The target is small, acid-soluble spore protein I from Bacillales: MDLNLRHAIMQNVANNTKEQLEDTIEDAIQRGEEKYLPGLGVLFEAIWNHASEQQKDEMLATLEQAVKQQA

The starting antibody Fv, numbered sequentially along each chain, is: VH: QVQLVQSGAEVKKPGASVKVSCKASGYNITEYATNWMRQAPGQGLEWMGWILPNYDRIKYADKFQGRVTFTLDTSISTAYMELSRLRSDDTAVYYCARSPPSLKTAGDYWGQGTLVTVSS VL: DVVMTQSPLSLPVTLGQPASISCRSSQSVVDFMGDTLLHWYLQKPGQSPQLLIYKVSNRFSGVPDRFSGSGSGTDFTLKISRVEAEDVGVYYCMQGQRYPYTFGQGTKLEIK

This is the structural model for those sequences.
Amino acid sequence: MDLNLRHAIMQNVANNTKEQLEDTIEDAIQRGEEKYLPGLGVLFEAIWNHASEQQKDEMLATLEQAVKQQA
Amino acid sequence: QVQLVQSGAEVKKPGASVKVSCKASGYNITEYATNWMRQAPGQGLEWMGWILPNYDRIKYADKFQGRVTFTLDTSISTAYMELSRLRSDDTAVYYCARSPPSLKTAGDYWGQGTLVTVSS
Amino acid sequence: DVVMTQSPLSLPVTLGQPASISCRSSQSVVDFMGDTLLHWYLQKPGQSPQLLIYKVSNRFSGVPDRFSGSGSGTDFTLKISRVEAEDVGVYYCMQGQRYPYTFGQGTKLEIK
């Protein structure tokens, strides 16, 4: 994917409400196709880049648990 | 071959509840969204919501939130829609339909429809 | 809610002639990855709706190639290149991008 993917995805969700963003994420997970993974990645990047240090710590604790359960 | 067979027509009084069944065959009901739609006499189609079992996720159209419940019995491959506090304007043919989650359609295969009549 | 507006609402057509149905959405129905979640259904008299076209232009299994869909943004078109007697019924566009999913009002196609 080229550098325009980030811009395109952020444009496509720019007018989403919080509830619509939740639906976008949940729907992408449930649709189950690999083509949605880059979009989820861009959204996570946006969350991460605007999160506080406390929010990042909470997200990392959750991710650590998720990774351990997959092993 | 994919088939959805719905329960028979029902006549209800205002204030009652109705539960429509939708028996699926030819596919694993847990792998698809089961949508519910209705169509009042002489009117167009209205989406009521869906249930997606593999993710324990249900979406109800806001209009029906609090009055409709979708459930599933995987042991008999049957989905159910229950609508409570019925009003005369709930008179309609109710349809179930499956949709691959990836397509987000109202349904690629539909049940035959169930007429629910609400009258005093 | 996304309002889906079809035109015409009534479409009398001579057998063998082309037909065209327009559908307009009140807002974009493009998902975050660029897929356009606009679908077409046909409800023949006395029957359940059947899927014709999904995601703008993809014909569902068993749908004749005389049916085609096109469009982008908020404007979409279903075309029938040569109308046959079996094509009679009500055509609906439908969007799956936003909840609730919404249908157009329907276009009744009749042979004149």
């Amino acid at each position: 994917m080229d550098l325009n993917l980030r811009h395109a995805i952020m444009q496509n969700v720019a007018n989403n409400t919080k509830e619509q963003l939740e639906d976008t994420i949940e729907d992408a997970i449930q649709r189950g196709e690999e083509k949605y993974l880059p979009g989820l990645g861009v959204l996570f990047e946006a969350i991460w880049n605007h999160a506080s240090e406390q929010q990042k710590d909470e997200m990392l604790a959750t991710l650590e648990q998720a990774v351990k359960q997959q092993a | 071959q994919v088939q959805l067979v719905q329960s028979g027509a029902e006549v209800k009084k205002p204030g009652a509840s109705v539960k429509v069944s939708c028996k699926a065959s030819g596919y694993n009901i847990t792998e698809y969204a089961t949508n519910w739609m209705r169509q009042a006499p002489g009117q167009g189609l209205e989406w009521m919501g869906w249930i997606l079992p593999n993710y324990d996720r249900i979406k109800y159209a806001d209009k029906f939130q609090g009055r409709v419940t979708f459930t599933l019995d995987t042991s008999i491959s049957t989905a159910y829609m229950e609508l409570s506090r019925l009003r005369s304007d709930d008179t309609a043919v109710y349809y179930c339909a499956r949709s691959p989650p990836s397509l987000k359609t109202a349904g690629d295969y539909w049940g035959q429809g169930t007429l629910v009549t609400v009258s005093s | 809610d996304v309002v889906m507006t079809q035109s015409p609402l009534s479409l009398p057509v001579t057998l063998g002639q082309p037909a065209s149905i327009s559908c307009r959405s009140s807002q974009s129905v493009v998902d975050f990855m660029g897929d356009t979640l606009l679908h077409w259904y046909l409800q023949k008299p006395g029957q359940s709706p059947q899927l014709l076209i999904y995601k703008v232009s993809n014909r569902f299994s068993g749908v004749p190639d005389r049916f085609s869909g096109s469009g982008s943004g908020t404007d979409f078109t279903l075309k029938i290149s040569r109308v046959e007697a079996e094509d009679v019924g009500v055509y609906y566009c439908m969007q799956g991008q936003r909840y609730p999913y919404t249908f157009g009002q329907g276009t009744k196609l009749e042979i004149k």

Every structure and outcome here comes from prediction, and none has been measured.

## Mutant 1

Light-chain F32→Q and R98→H are predicted to be strongly deleterious. In the starting design, F32 rests against target T24, A28, G39, L40 and L43, while R98 hydrogen-bonds to target N16. The mutant cannot be placed reliably. Polar glutamine may suit that largely hydrophobic patch poorly, though either change could be responsible. The start remains the working design.

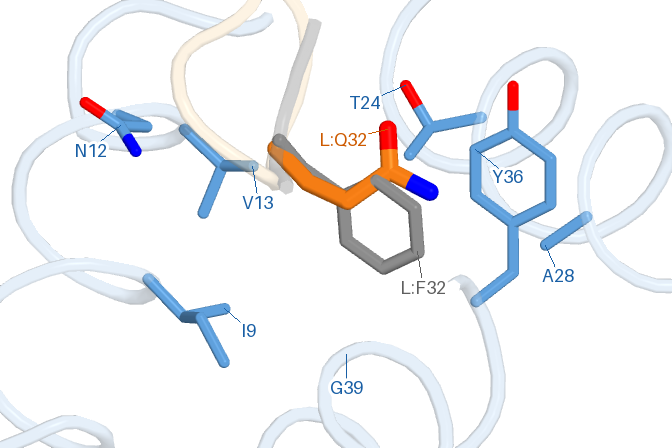
Light-chain F32→Q near target T24, A28 and G39, with the old side chain gray, the new one orange and target residues blue. Here and below, any dashes link polar atoms that lie close in one sampled model; some don't hold up in repeat predictions, and the text doesn't count them.

## Mutant 2

Heavy-chain A33→Q and S102→P come out neutral in prediction and are not kept. Neither residue at position 33 makes lasting contact with the target. Proline loses serine's hydrogen bond to target E33 but keeps the packing there and the backbone hydrogen bond to target R31, suggesting that the hydroxyl is dispensable.

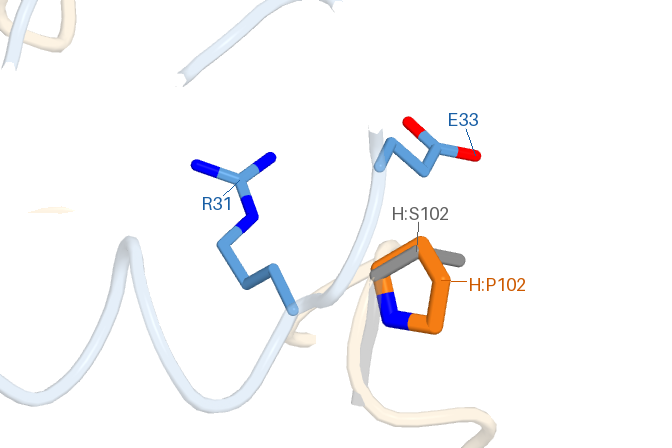
Heavy-chain S102→P beside target R31 and E33.

## Mutant 3

Pairing heavy-chain S102→M with light-chain Y99→F is predicted to be highly deleterious. Y99 normally lies against target D23 and D27 and hydrogen-bonds to D27, which phenylalanine's side chain cannot do. That loss may matter, as may methionine's bulk, but no dependable complex emerges to settle it.

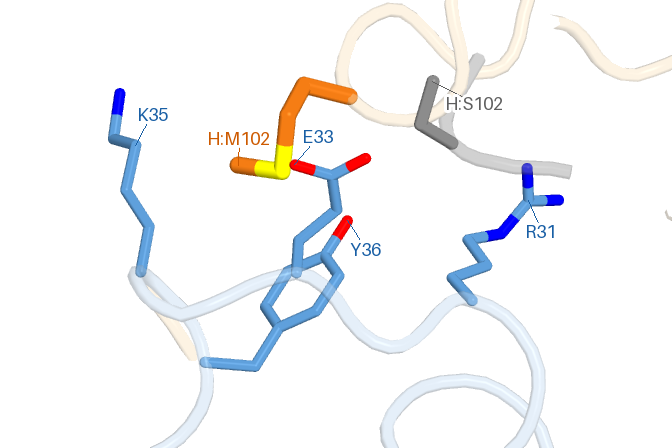
Heavy-chain S102→M near target R31, E33, K35 and Y36.

## Mutant 4

For heavy-chain S102→V with light-chain D35→E, the prediction is neutral, so the working design stands. Valine retains the backbone hydrogen bond to target R31. Glutamate keeps the salt bridge to target K35, but loses aspartate's links to target R31 and Y36 and approaches the like-charged E33. This polar network seems to tolerate some rearrangement.

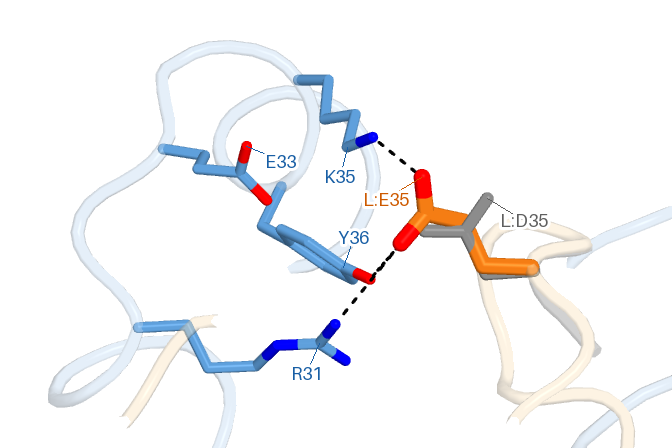
Light-chain D35→E among target R31, E33, K35 and Y36.

## Mutant 5

Heavy-chain R57→H plus light-chain M33→Y is expected to be strongly deleterious. R57 forms salt bridges with target D23 and D27, and M33 nestles against target I9, Y36 and G39. Histidine is shorter and mostly uncharged, while tyrosine may crowd methionine's site. With the mutant's placement uncertain, both explanations are tentative.

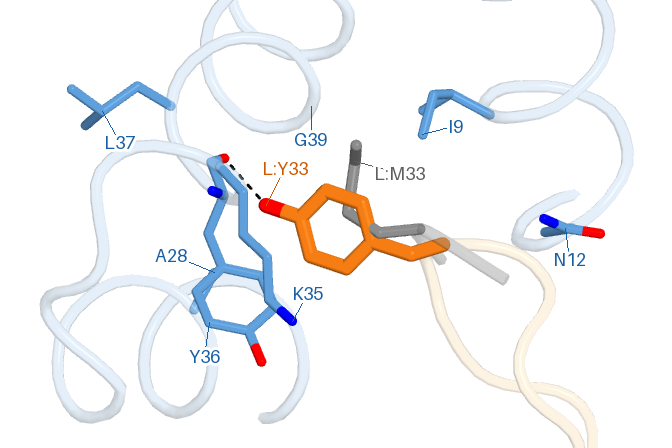
Light-chain M33→Y near target I9, Y36 and G39.

## Mutant 6

Light-chain F32→Y and M33→I have a neutral predicted effect and are set aside. Tyrosine covers much of phenylalanine's patch and adds a hydrogen bond to the backbone of target Y36. Isoleucine trades contact with target G39 for K35, while light-chain D35 loses its salt bridge to target R31. Gains and losses may roughly cancel.

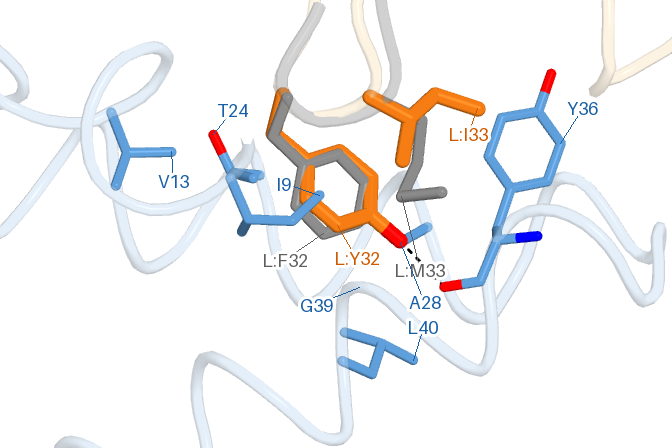
Light-chain F32→Y and M33→I with target I9, A28, Y36 and G39.

## Mutant 7

With light-chain R98→S and Y99→T, the predicted effect is severely deleterious. The original pair reaches target N16, Q20, D23 and D27. Both replacements can form hydrogen bonds but may be too short to span that surface, and the mutant yields no trustworthy binding arrangement.

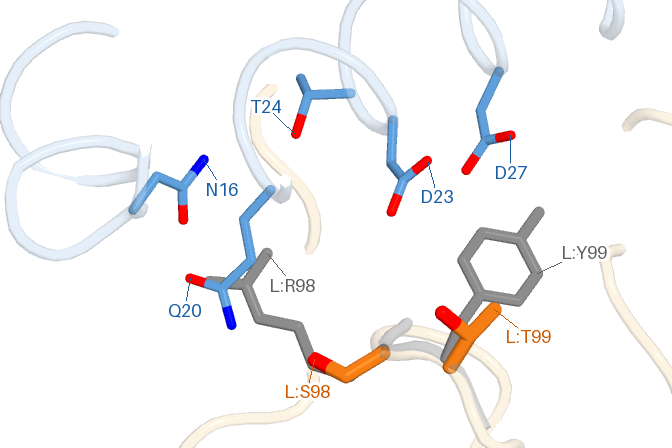
Light-chain R98→S and Y99→T, overlaid on the earlier design's pose, near target N16, Q20, D23 and D27.

## Mutant 8

Heavy-chain Y55→S and S102→E are predicted to be neutral and are not adopted. Serine only grazes target Q30, where tyrosine packed, and glutamate brings negative charge beside target E33. Salt bridges from heavy-chain R57 to target D23 and light-chain D35 to target R31 also disappear. The contacts do not explain why this is tolerated.

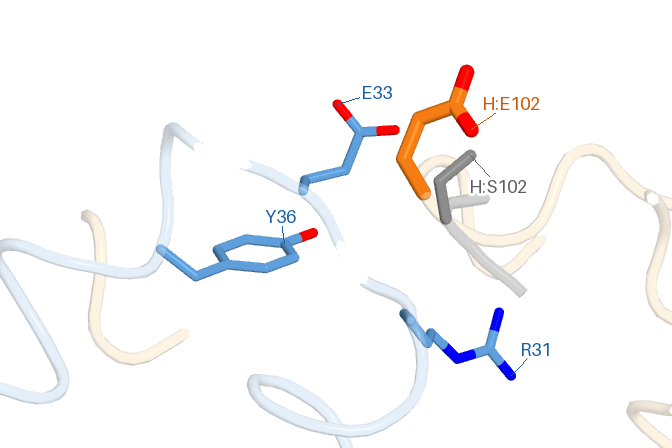
Heavy-chain S102→E near target R31, E33 and Y36.

## Mutant 9

Light-chain R98→K and Y99→L give a strongly deleterious prediction. Lysine preserves the positive charge, but leucine has neither the ring nor the hydroxyl that tyrosine presents to target D23 and D27. No reliable complex is found. Suspicion again falls on Y99, although it has not been changed alone.

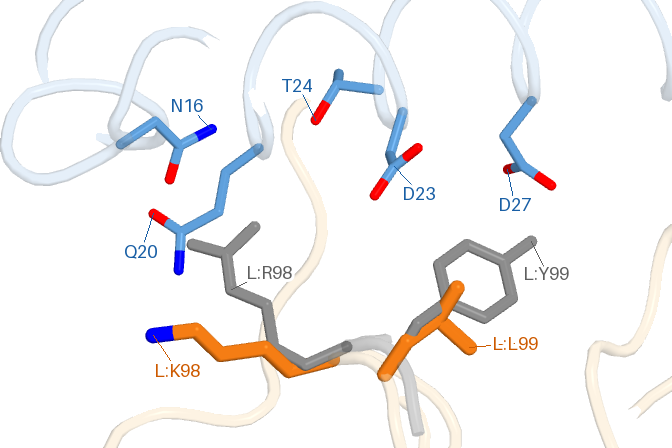
Light-chain R98→K and Y99→L near target N16, Q20, D23 and D27.

## Mutant 10

Light-chain M33→I and R98→F are predicted to be beneficial, and both enter the working design. Isoleucine again touches target I9, K35 and Y36, and light-chain D35 again loses its bridge to target R31. Phenylalanine gives up the hydrogen bond to target N16 but stays against Q20. Since M33→I also appears in a neutral pair, the new ring may be what helps, but its effect is not isolated.

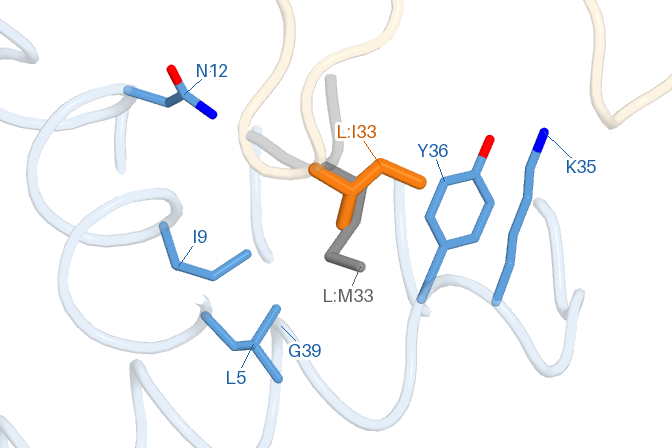
Light-chain M33→I near target I9, K35 and Y36.

## Mutant 11

The prediction for heavy-chain Y55→N and R57→Y is beneficial, so both carry forward. Asparagine replaces packing against target I29 and Q30 with a hydrogen bond to Q30. R57 has already lost its salt bridges, and tyrosine lies along target E26, D27 and Q30, hydrogen-bonding to D27. A ring with a polar tip plausibly suits this helix face. Elsewhere, heavy-chain S102 gains a backbone hydrogen bond to target K35, while heavy-chain K104 loses its bridge to target D27.

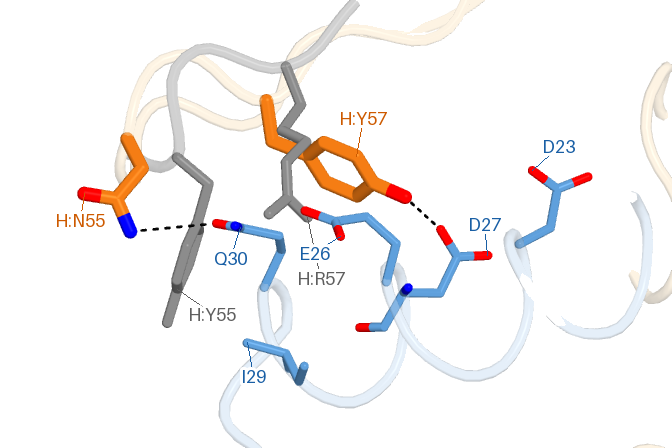
Heavy-chain Y55→N and R57→Y beside target E26, D27 and Q30.

## Mutant 12

Introducing light-chain I33→E and F98→N is expected to be highly deleterious. Glutamate hydrogen-bonds to the backbone of target G39 but no longer packs against K35. Asparagine swaps packing for a hydrogen bond at target Q20. These bonds probably cannot repay the lost hydrophobic contact and the cost of stripping water from polar groups.

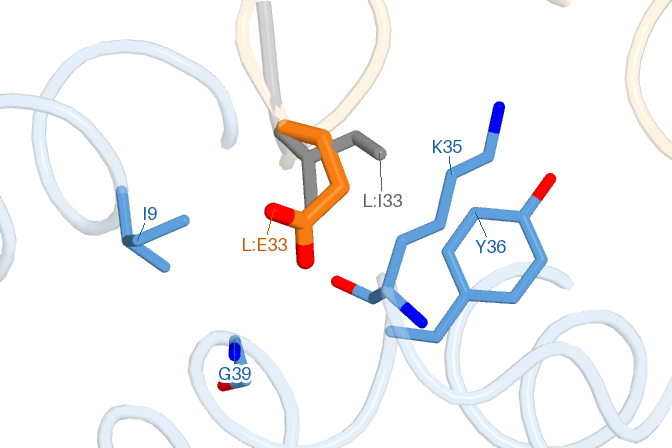
Light-chain I33→E near target K35, Y36 and G39.

## Mutant 13

Light-chain F32→M and I33→T are deleterious in prediction. Methionine loses the ring's contacts with target T24 and L43, while threonine still touches target K35 and Y36. Light-chain D35 also loses its bridge to target K35. New contacts around target N12, N16 and Q20 apparently do not compensate.

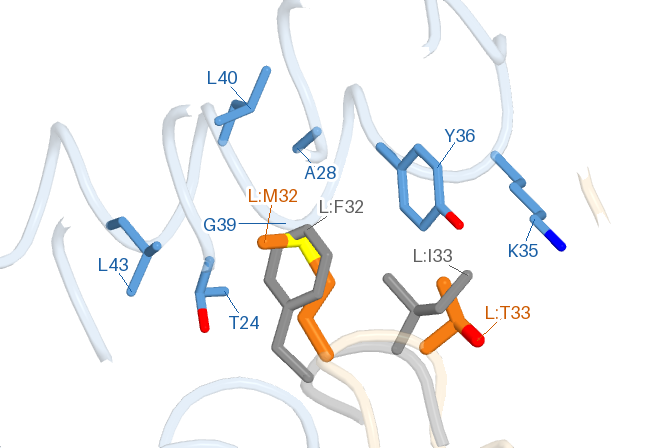
Light-chain F32→M and I33→T with target T24, K35, Y36 and L43.

## Mutant 14

Heavy-chain A33→L and L103→E have a beneficial predicted effect and join the working design. L33 just brushes target R31, where alanine made no consistent contact. E103 forms a backbone hydrogen bond with that arginine, which L103 scarcely reached, while heavy-chain Y57 stops packing against target D27. The loop may sit better around target R31, though no salt bridge from E103 appears.

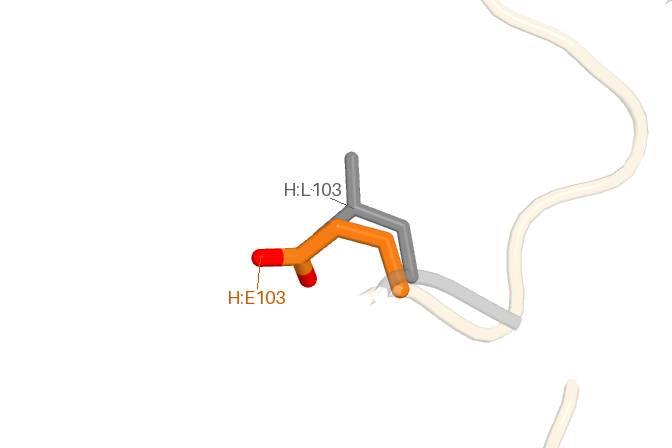
Heavy-chain L103→E, with no target residue near enough to draw.

## Mutant 15

Heavy-chain N55→Q with Y57→R is predicted to be deleterious. N55 by now only skims target Q30, and glutamine makes no stable contact. Arginine keeps tyrosine's packing against target Q30 but loses E26, without recovering its original salt bridges. Thinner coverage of the helix is a plausible cause.

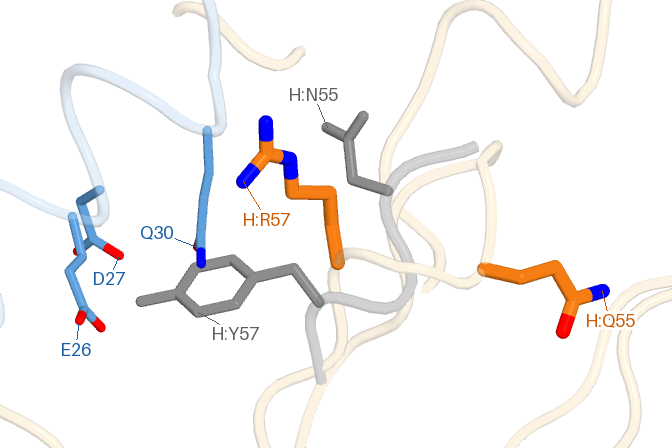
Heavy-chain N55→Q and Y57→R beside target E26, D27 and Q30.

## Mutant 16

For heavy-chain S102→A and light-chain F32→L, the prediction is strongly deleterious. Leucine stays on the hydrophobic patch and picks up target L40, but loses A28 and Y36. Backbone hydrogen bonds from heavy-chain positions 102 and 103 to target K35 and R31 vanish too. A poorer fit at either site could be responsible.

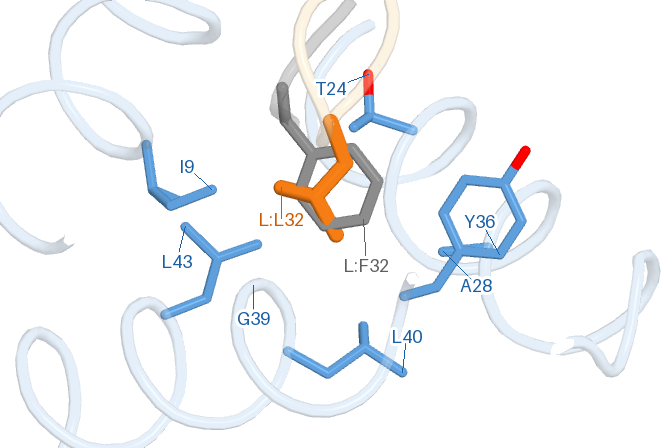
Light-chain F32→L near target A28, Y36, L40 and L43.

## What this target wants

The best design is mutant 14, predicted to be far better than the start. It carries heavy-chain A33→L, Y55→N, R57→Y and L103→E, plus light-chain M33→I and R98→F.

Its sequence is: VH: QVQLVQSGAEVKKPGASVKVSCKASGYNITEYLTNWMRQAPGQGLEWMGWILPNNDYIKYADKFQGRVTFTLDTSISTAYMELSRLRSDDTAVYYCARSPPSEKTAGDYWGQGTLVTVSS VL: DVVMTQSPLSLPVTLGQPASISCRSSQSVVDFIGDTLLHWYLQKPGQSPQLLIYKVSNRFSGVPDRFSGSGSGTDFTLKISRVEAEDVGVYYCMQGQFYPYTFGQGTKLEIK

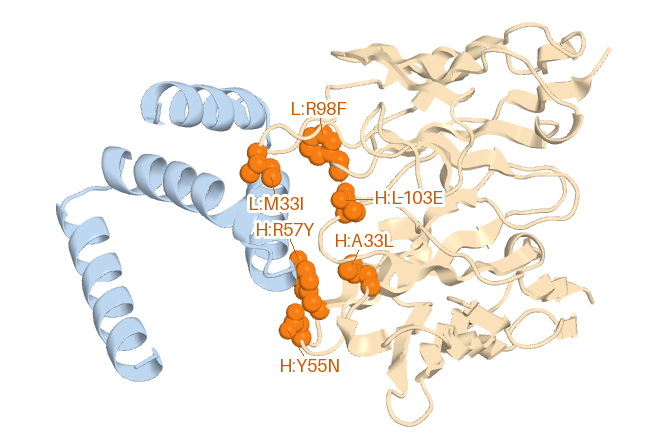
The final complex, with the target pale blue, the binder pale orange and side chains that differ from the start as orange spheres.

Because the changes come in pairs, preferences at individual positions are inferences. On the light chain, the predictions favor an aromatic ring at 32 to cover target T24, A28, Y36, G39 and L43, with isoleucine or methionine beside it at 33. They also favor F98 against target Q20, Y99 hydrogen-bonded to target D27, and an acidic residue at 35 facing target K35.

On the heavy chain, they favor Y57, paired with N55, along target E26 and Q30, and L33 together with E103. Backbone hydrogen bonds link heavy-chain positions 101 to 103 with target R31 and K35, and position 102 accepts several side chains. Heavy-chain L52 touches target Q30 and K59 bridges to target D23, though neither is tested.

The predictions argue against removing the ring at light-chain 32, replacing light-chain Y99, or making light-chain 33 and 98 polar together. Broad packing appears to count for more here than keeping every salt bridge.